Mutating a minibinder against FliN

The target is the flagellar motor switch protein FliN from Pseudomonadota.

Target sequence: MTNSADINEGERVNVSQGLLGNIPVSISVELGRTKLKIGELMALNQGSVVALDSLAGEPLDLRVNDTLVAKGEIVLIDQHYGIKLTQIVPSADRV

Starting binder: SKVKSKYSVVQKGDNEWEATQTVYDEDTNVELGKLIVKAKLDDGGDEVEFIVNLIFNPENKQPLSFDLISALRLIAPAIKAAQQ

Co-folded model of the target and the binder:
């Protein structure tokens, strides 16, 4: 029920281009990293705050299969987090 | 439309776990995105490093919301179960 629903590697579709090639892709983004002691991890509850190592406003790389396709930043929208795309990298290599 | 989430945790290696929140459209049951937390316990067994990723379809216009704390809270019991 995870990653395979968006991109079906088990189905032979030789069409990354042209009329047959518009297969939707998933974007992955690393938001950041952190370290916690086991005791701190066990003490987490609703309302706990965990800081990731990414700086506020720092552009995040959005990648598809290790290829940079966009940059974005974390934003707060009505008390929910979102990702605002700040740059679209031209990735359309139509041959 | 409303969304729903399912959470899971699996052990990926001796000292490695992955907790996932998968978000679905409640009406269509289509997967909209995932929050993935990769966890690695250090050799001393007392500190865990976490790497946090999001996965989403950029053509999906529906806002996604993720709960990092809920995903993190799955990992401690999984570590304790593995340590016995």
């Amino acid at each position: 029920m995870t990653n395979s629903a968006d991109i079906n590697e088990g189905e032979r579709v030789n069409v990354s281009q042209g009329l047959l090639g518009n297969i939707p892709v998933s974007i992955s983004v690393e938001l950041g990293r952190t370290k916690l002691k086991i005791g701190e991890l066990m003490a987490l509850n609703q309302g706990s705050v965990v800081a990731l190592d990414s700086l506020a406003g720092e552009p995040l790389d959005l990648r598809v299969n290790d290829t940079l396709v966009a940059k974005g930043e974390i934003v707060l929208i009505d008390q929910h987090y979102g990702i605002k795309l700040t740059q679209i990298v031209p990735s359309a290599d139509r041959v | 439309s409303k969304v729903k989430s399912k959470y899971s945790v699996v052990q990926k290696g001796d000292n490695e776990w992955e907790a996932t929140q998968t978000v679905y459209d409640e009406d269509t049951n289509v997967e909209l995105g995932k929050l993935i937390v990769k966890a690695k316990l250090d050799d001393g067994g007392d500190e865990v490093e976490f790497i946090v990723n999001l996965i989403f379809n950029p053509e999906n216009k529906q806002p996604l919301s993720f709960d990092l704390i809920s995903a993190l809270r799955l990992i401690a019991p999984a570590i304790k179960a593995a340590q016995q």

Every structure and every effect on binding described here is predicted by computer, not measured.

1. What do the binder mutations K34->E in strand 3, S65->T in a loop and A76->R in the helix do to the starting design, the first parent? Result: Predicted binding is about the same, so the parent stays. Positions 34 and 65 have no steady contact before or after. Like the alanine, R76 touches target L41, and it adds packing on target M42 and hydrogen bonds to the backbone of M42 and L44. Losses elsewhere, including binder V48 against target I38, may offset this.

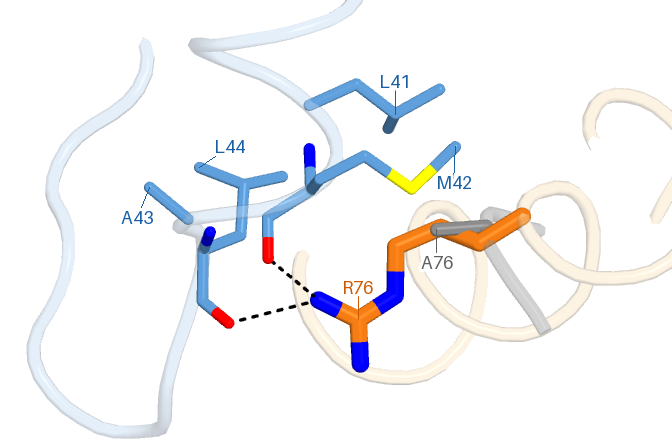
A76->R near target L41, M42 and L44, with the old side chain in gray, the new one in orange and target residues in blue. Throughout, dashed lines are the polar contacts of just the one model drawn; the text follows the consensus of the predictions, so the two can differ.

2. How does a candidate fare with L41->W in strand 3, F56->V in strand 4 and L72->K in the helix? Result: It is predicted to bind worse and is dropped. Binder W41 loses target I38, the smaller V56 keeps target I27 but loses I83, and the charged K72 keeps target L44 but loses V50. Each gives up hydrophobic contact, so any could be responsible.

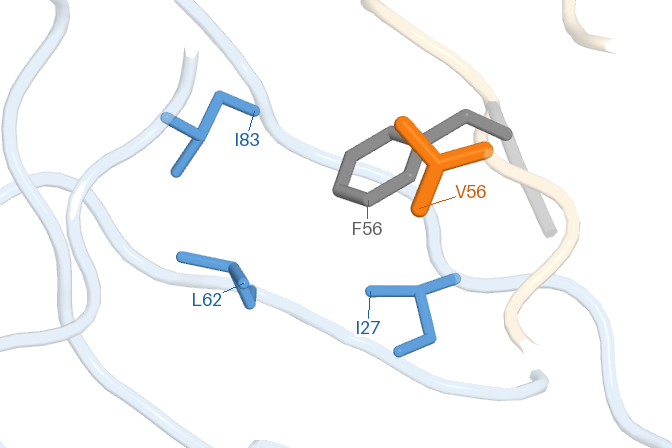
F56->V with target I27 and I83.

3. What about F50->L alone, in strand 4? Result: The candidate is level with the parent by the score and is not adopted. Leucine keeps the backbone hydrogen bond to target T34 and the packing on T34 and L36, but no longer reaches target L41. A smaller hydrophobic side chain seems sufficient here.

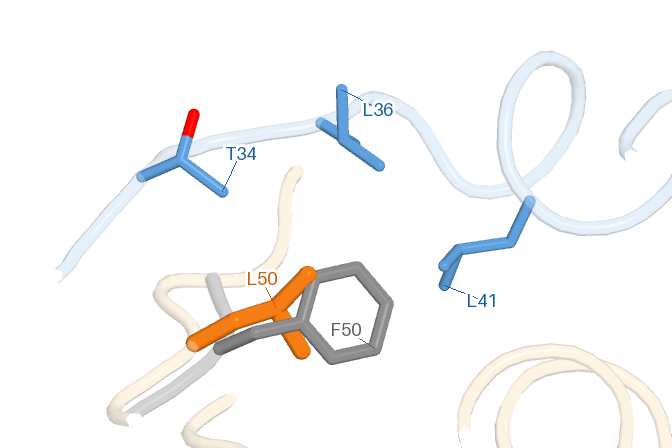
F50->L with target T34, L36 and L41.

4. What does A76->L do on its own in the helix? Result: Predicted binding hardly moves, and the parent stays. Alanine touches only target L41, while leucine also covers I38 and M42. However, binder L41 and V48 lose target I38, and binder K80 loses M42. The leucine may simply take over surface its neighbors already covered.

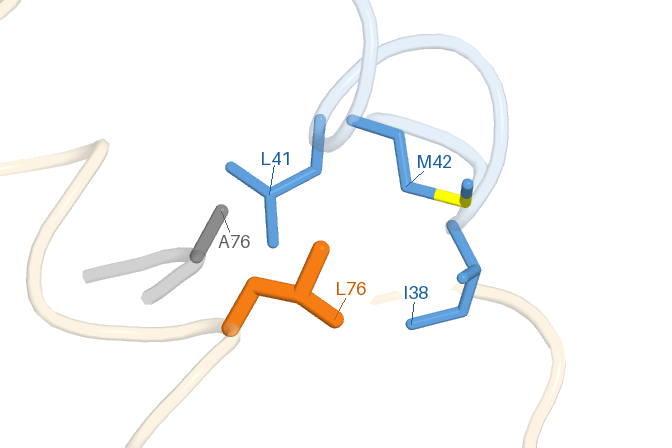
A76->L with target I38, L41 and M42.

5. Suppose K34->F in strand 3 comes with I69->Q and A76->F in the helix? Result: The combination is predicted to impair binding and is set aside. Position 34 still makes no steady contact, and F76 touches the same target residues as L76 did. Q69 hydrogen-bonds to the backbone of target G47 and S48 but gives up V50, while binder R73 loses its bond to the backbone of target L44. The new polar contacts may not repay those losses.

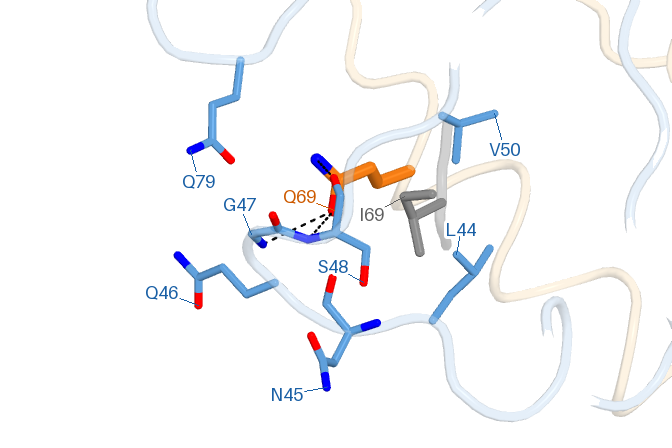
I69->Q with target G47, S48 and V50.

6. What follows from L54->F in strand 4? Result: By the model, binding is about as likely as before, so the parent remains. Phenylalanine keeps the backbone bond to target V29 and the packing on L31, and also reaches target I83. Binder I75 meanwhile loses target L41. There appears to be room for a ring, but no clear reward.

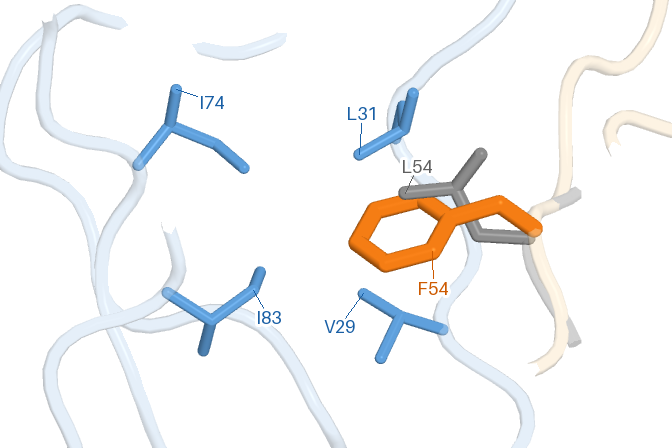
L54->F with target V29, L31 and I83.

7. What happens with S65->P, in the loop between strand 4 and the helix? Result: This mutation is predicted to improve binding, and the candidate becomes the parent. Serine had no steady contact, whereas proline packs on target H80. Binder P63 gains target I77, and binder F56 trades its packing on target I27 for I74 and G82. Proline restricts the backbone, so it may hold the loop in a shape that fits this second patch of the target.

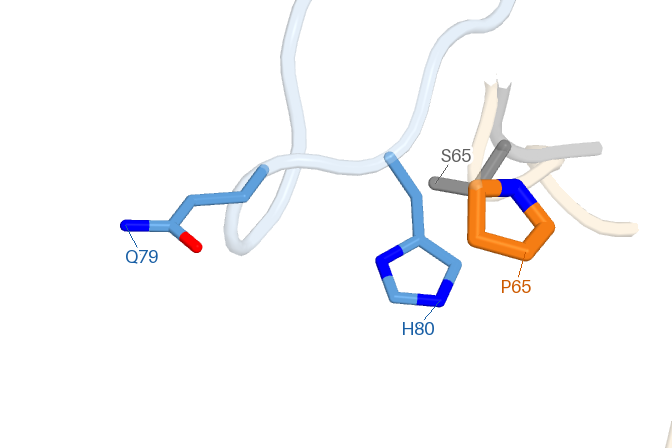
S65->P with target Q79 and H80.

8. How does the new parent take the loop mutations D46->G and L64->N, with K80->L in the helix? Result: The candidate is inferior by the score and is discarded. G46 keeps the backbone bond to target I38, and L80 still packs on target M42. N64, however, lacks the backbone bond that L64 made to target Y81, and the newly gained contacts with target I74, I77 and G82 disappear. A disturbed loop is a plausible cause.

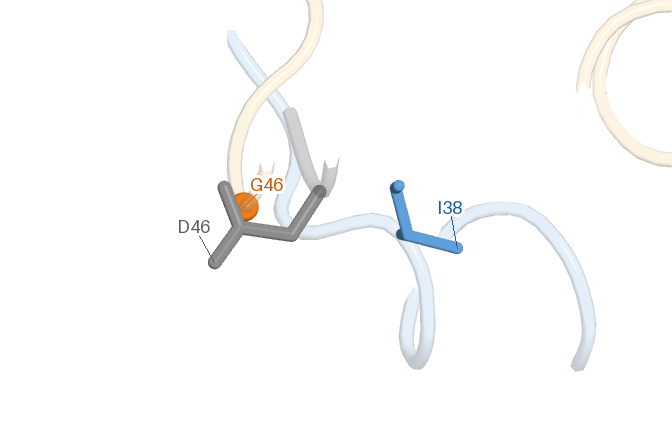
D46->G with target I38.

9. And I51->N and F56->L in strand 4, with R73->K in the helix? Result: Predicted binding is far worse, and the parent stays. N51 swaps packing on target E30 for a hydrogen bond. L56 keeps its backbone bond and target I83, but loses V29, I74 and G82. K73 loses target N45 and the bond to the backbone of L44. Strand and helix both give up contacts, which may explain the size of the drop.

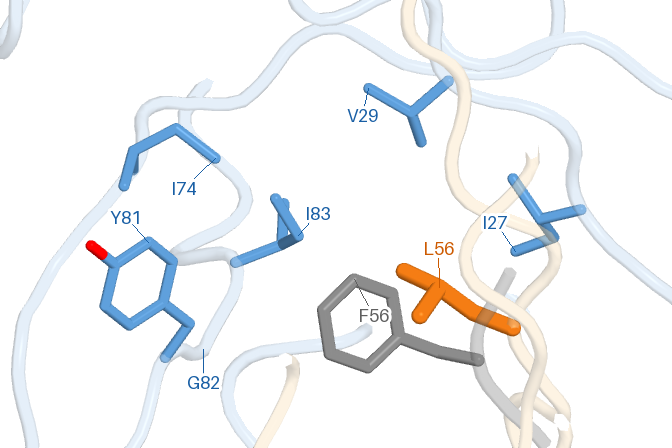
F56->L with target V29, I74, G82 and I83.

10. What comes of P63->Y in the loop, with L72->V and I79->F in the helix? Result: This candidate is less likely to bind, by the model, and is not kept. The binder shifts on the target. Y63 retains target H80 but loses I77 and Y81, and binder L64 loses its bond to Y81. The shorter V72 misses target V50, while F79, like the isoleucine, only grazes the target. Removing a proline may loosen the loop, though that mutation is not isolated.

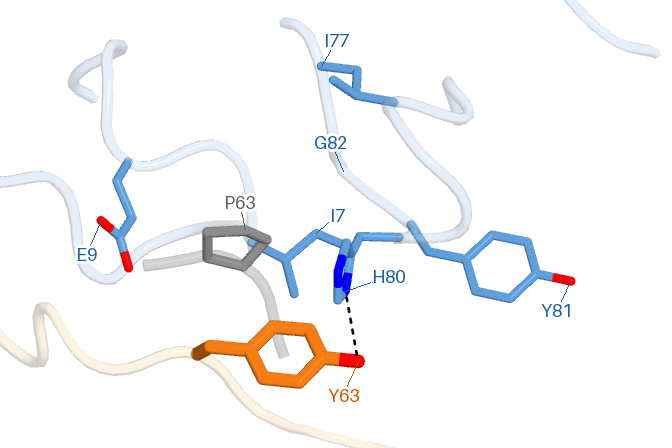
P63->Y with target I77, H80 and Y81.

11. What if I51->K in strand 4 joins L64->M in the loop and I69->V in the helix? Result: Together they are predicted to impair binding, leaving the parent in place. K51 loses target E30, and the shorter V69 loses target V50. M64 is hydrophobic like leucine, yet the backbone bond to target Y81 goes, as do the contacts with target I74, I77 and G82. Hydrophobicity alone may not be enough at 64.

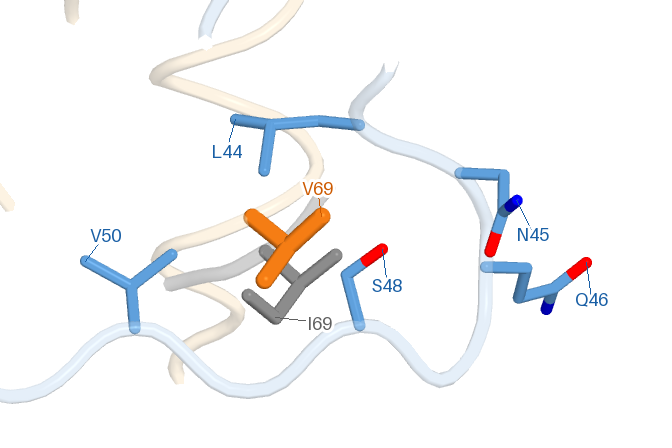
I69->V with target S48 and V50.

12. Where do N53->M in strand 4, D67->Y in the loop and L72->F in the helix lead? Result: The candidate ranks below the parent by the score and is dropped. F72 adds target T34 and L36 to L44 and V50. But M53 only brushes target V29 and E30, where asparagine packed, and Y67 loses a faint contact with target Q46. Contacts with target I74, I77 and G82 go again, perhaps outweighing the ring's gains.

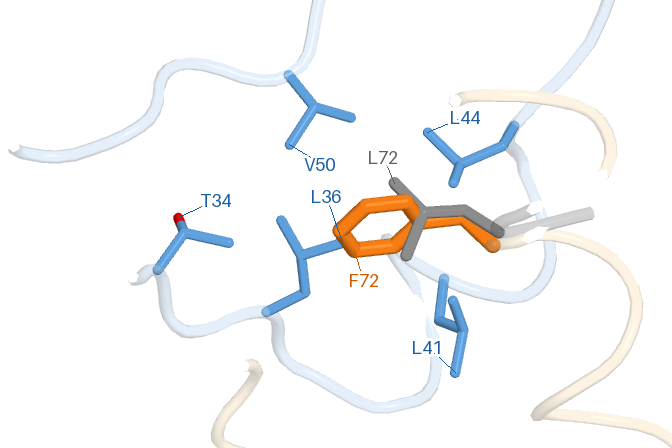
L72->F with target T34, L36, L44 and V50.

13. How does F50->L in strand 4 combine with the loop mutations P65->A and F66->I? Result: The model predicts worse binding, so the parent stands. L50 again loses target L41. A65 loses target H80, I66 loses target Y81, and contacts with target I74, I77 and G82 vanish. Since F50->L alone made little difference in the earlier parent, the loop mutations are the likelier cause.

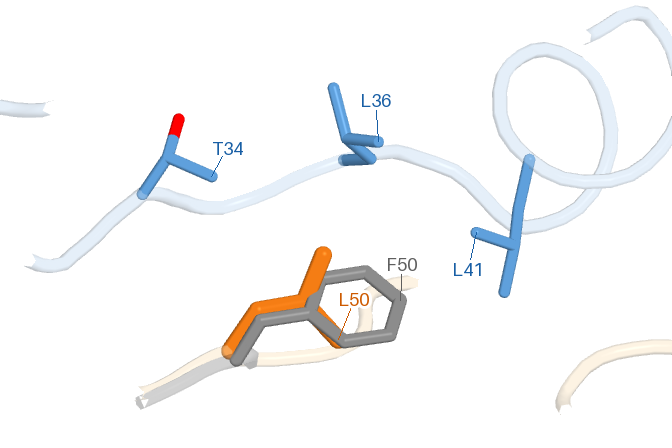
F50->L with target T34, L36 and L41.

14. What does N53->S do by itself in strand 4? Result: Predicted binding is essentially unchanged, and the mutation is not carried forward. Asparagine packs on target V29 and E30, which the smaller serine merely skims, and binder I69 loses target V50. Close packing at 53 appears to matter little.

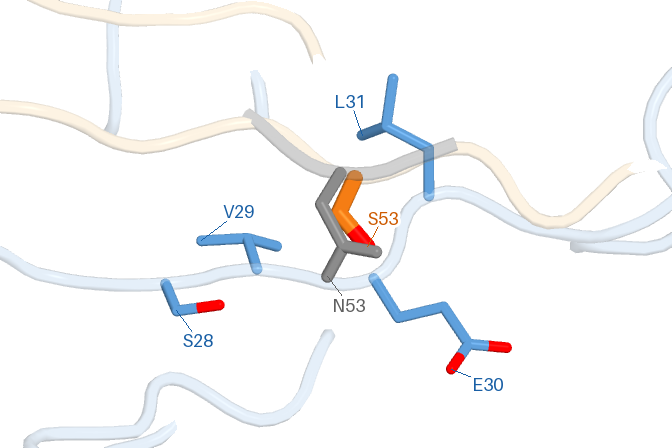
N53->S with target V29, E30 and L31.

15. What about the loop mutations D46->S and L64->A, with I79->V in the helix? Result: By the model, binding becomes less likely, and the parent is retained. S46 preserves the backbone bond to target I38, and V79 packs more closely on target I38 and L41. A64 loses the bond to target Y81, along with the nearby contacts on target I74, I77 and G82. Asparagine and methionine showed the same pattern, suggesting that the leucine side chain helps position the loop's backbone.

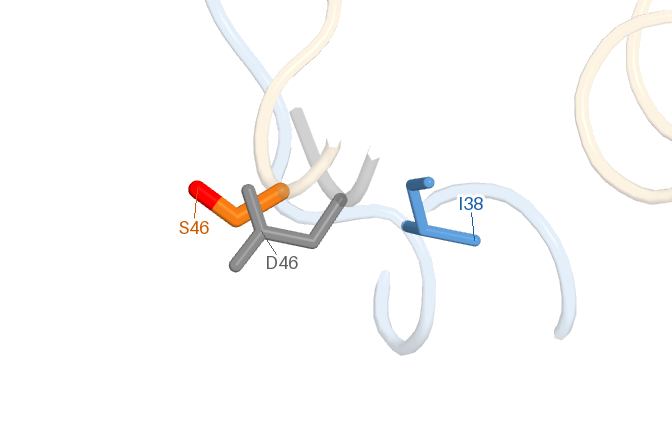
D46->S with target I38.

16. What is the effect of F66->L alone in the loop? Result: It is predicted to impair binding and is rejected. Phenylalanine packs on target Y81, whereas leucine, like isoleucine earlier, makes no steady contact. Binder F56 also leaves target I74 and G82 for I27, and binder P58 loses target V25. The contact between aromatic rings probably helps seat this whole region.

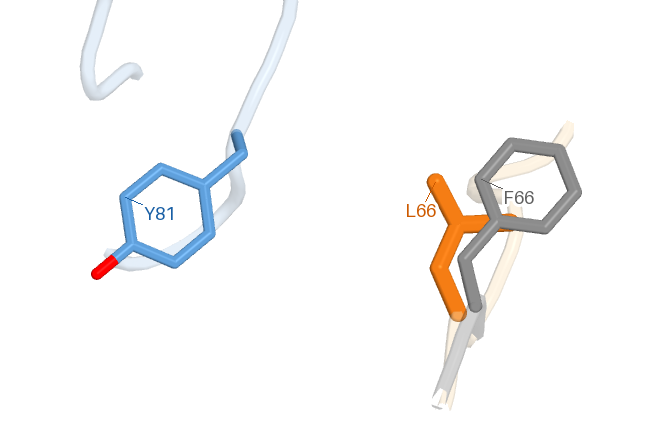
F66->L with target Y81.

17. How do E47->N in strand 4 and I75->M and Q83->Y in the helix work together? Result: The candidate is superior by the score and becomes the parent. N47 packs on target K35 as glutamate did. M75 loses target L41, but binder I79 now packs there. Y83 lies against target I38, where glutamine had no steady contact. Covering that hydrophobic side chain could explain the gain, although none of the three mutations is tested alone.

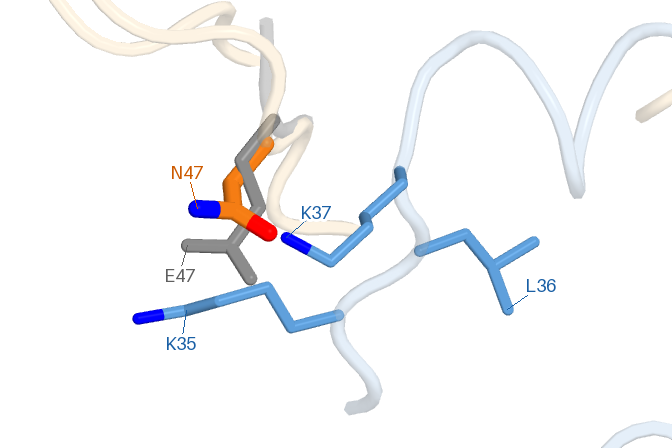
E47->N with target K35, L36 and K37.

The best design carries E47->N, S65->P, I75->M and Q83->Y, and is predicted to bind far better than the start, with a confidently modelled interface.

Final binder: SKVKSKYSVVQKGDNEWEATQTVYDEDTNVELGKLIVKAKLDDGGDNVEFIVNLIFNPENKQPLPFDLISALRLMAPAIKAAYQ

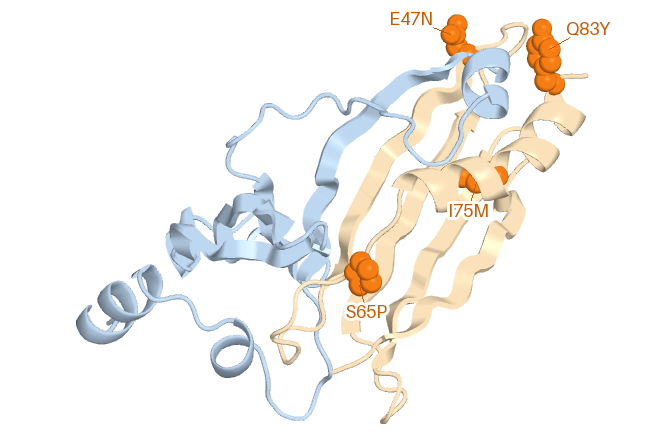
The final complex, with the target in pale blue, the binder in pale orange and the side chains that differ from the start as orange spheres.

What does FliN want from a binder? The predictions favor a strand that pairs through backbone hydrogen bonds along target I27 to I38, with hydrophobic side chains at binder positions 48, 50, 52, 54 and 56. Leucine and phenylalanine do about equally well at 50 and 54, while both candidates that shrink F56 are inferior by the score.

They also favor binder P63, L64, P65 and F66 against target I77, H80 and Y81. The best-supported choices are a rigid proline at 65 and an aromatic ring at 66, since each is tested alone. On the helix, they favor hydrophobic I69 and L72 reaching target V50, R73 bonding to the backbone of target L44, and possibly a tyrosine at 83 over target I38.

The predictions argue against replacing P63, L64, P65 or F66, and against shorter or polar side chains at 69 and 72, though most of that evidence comes from combined mutations. Extra bulk at binder 54 or 76 adds contacts without a predicted gain in binding.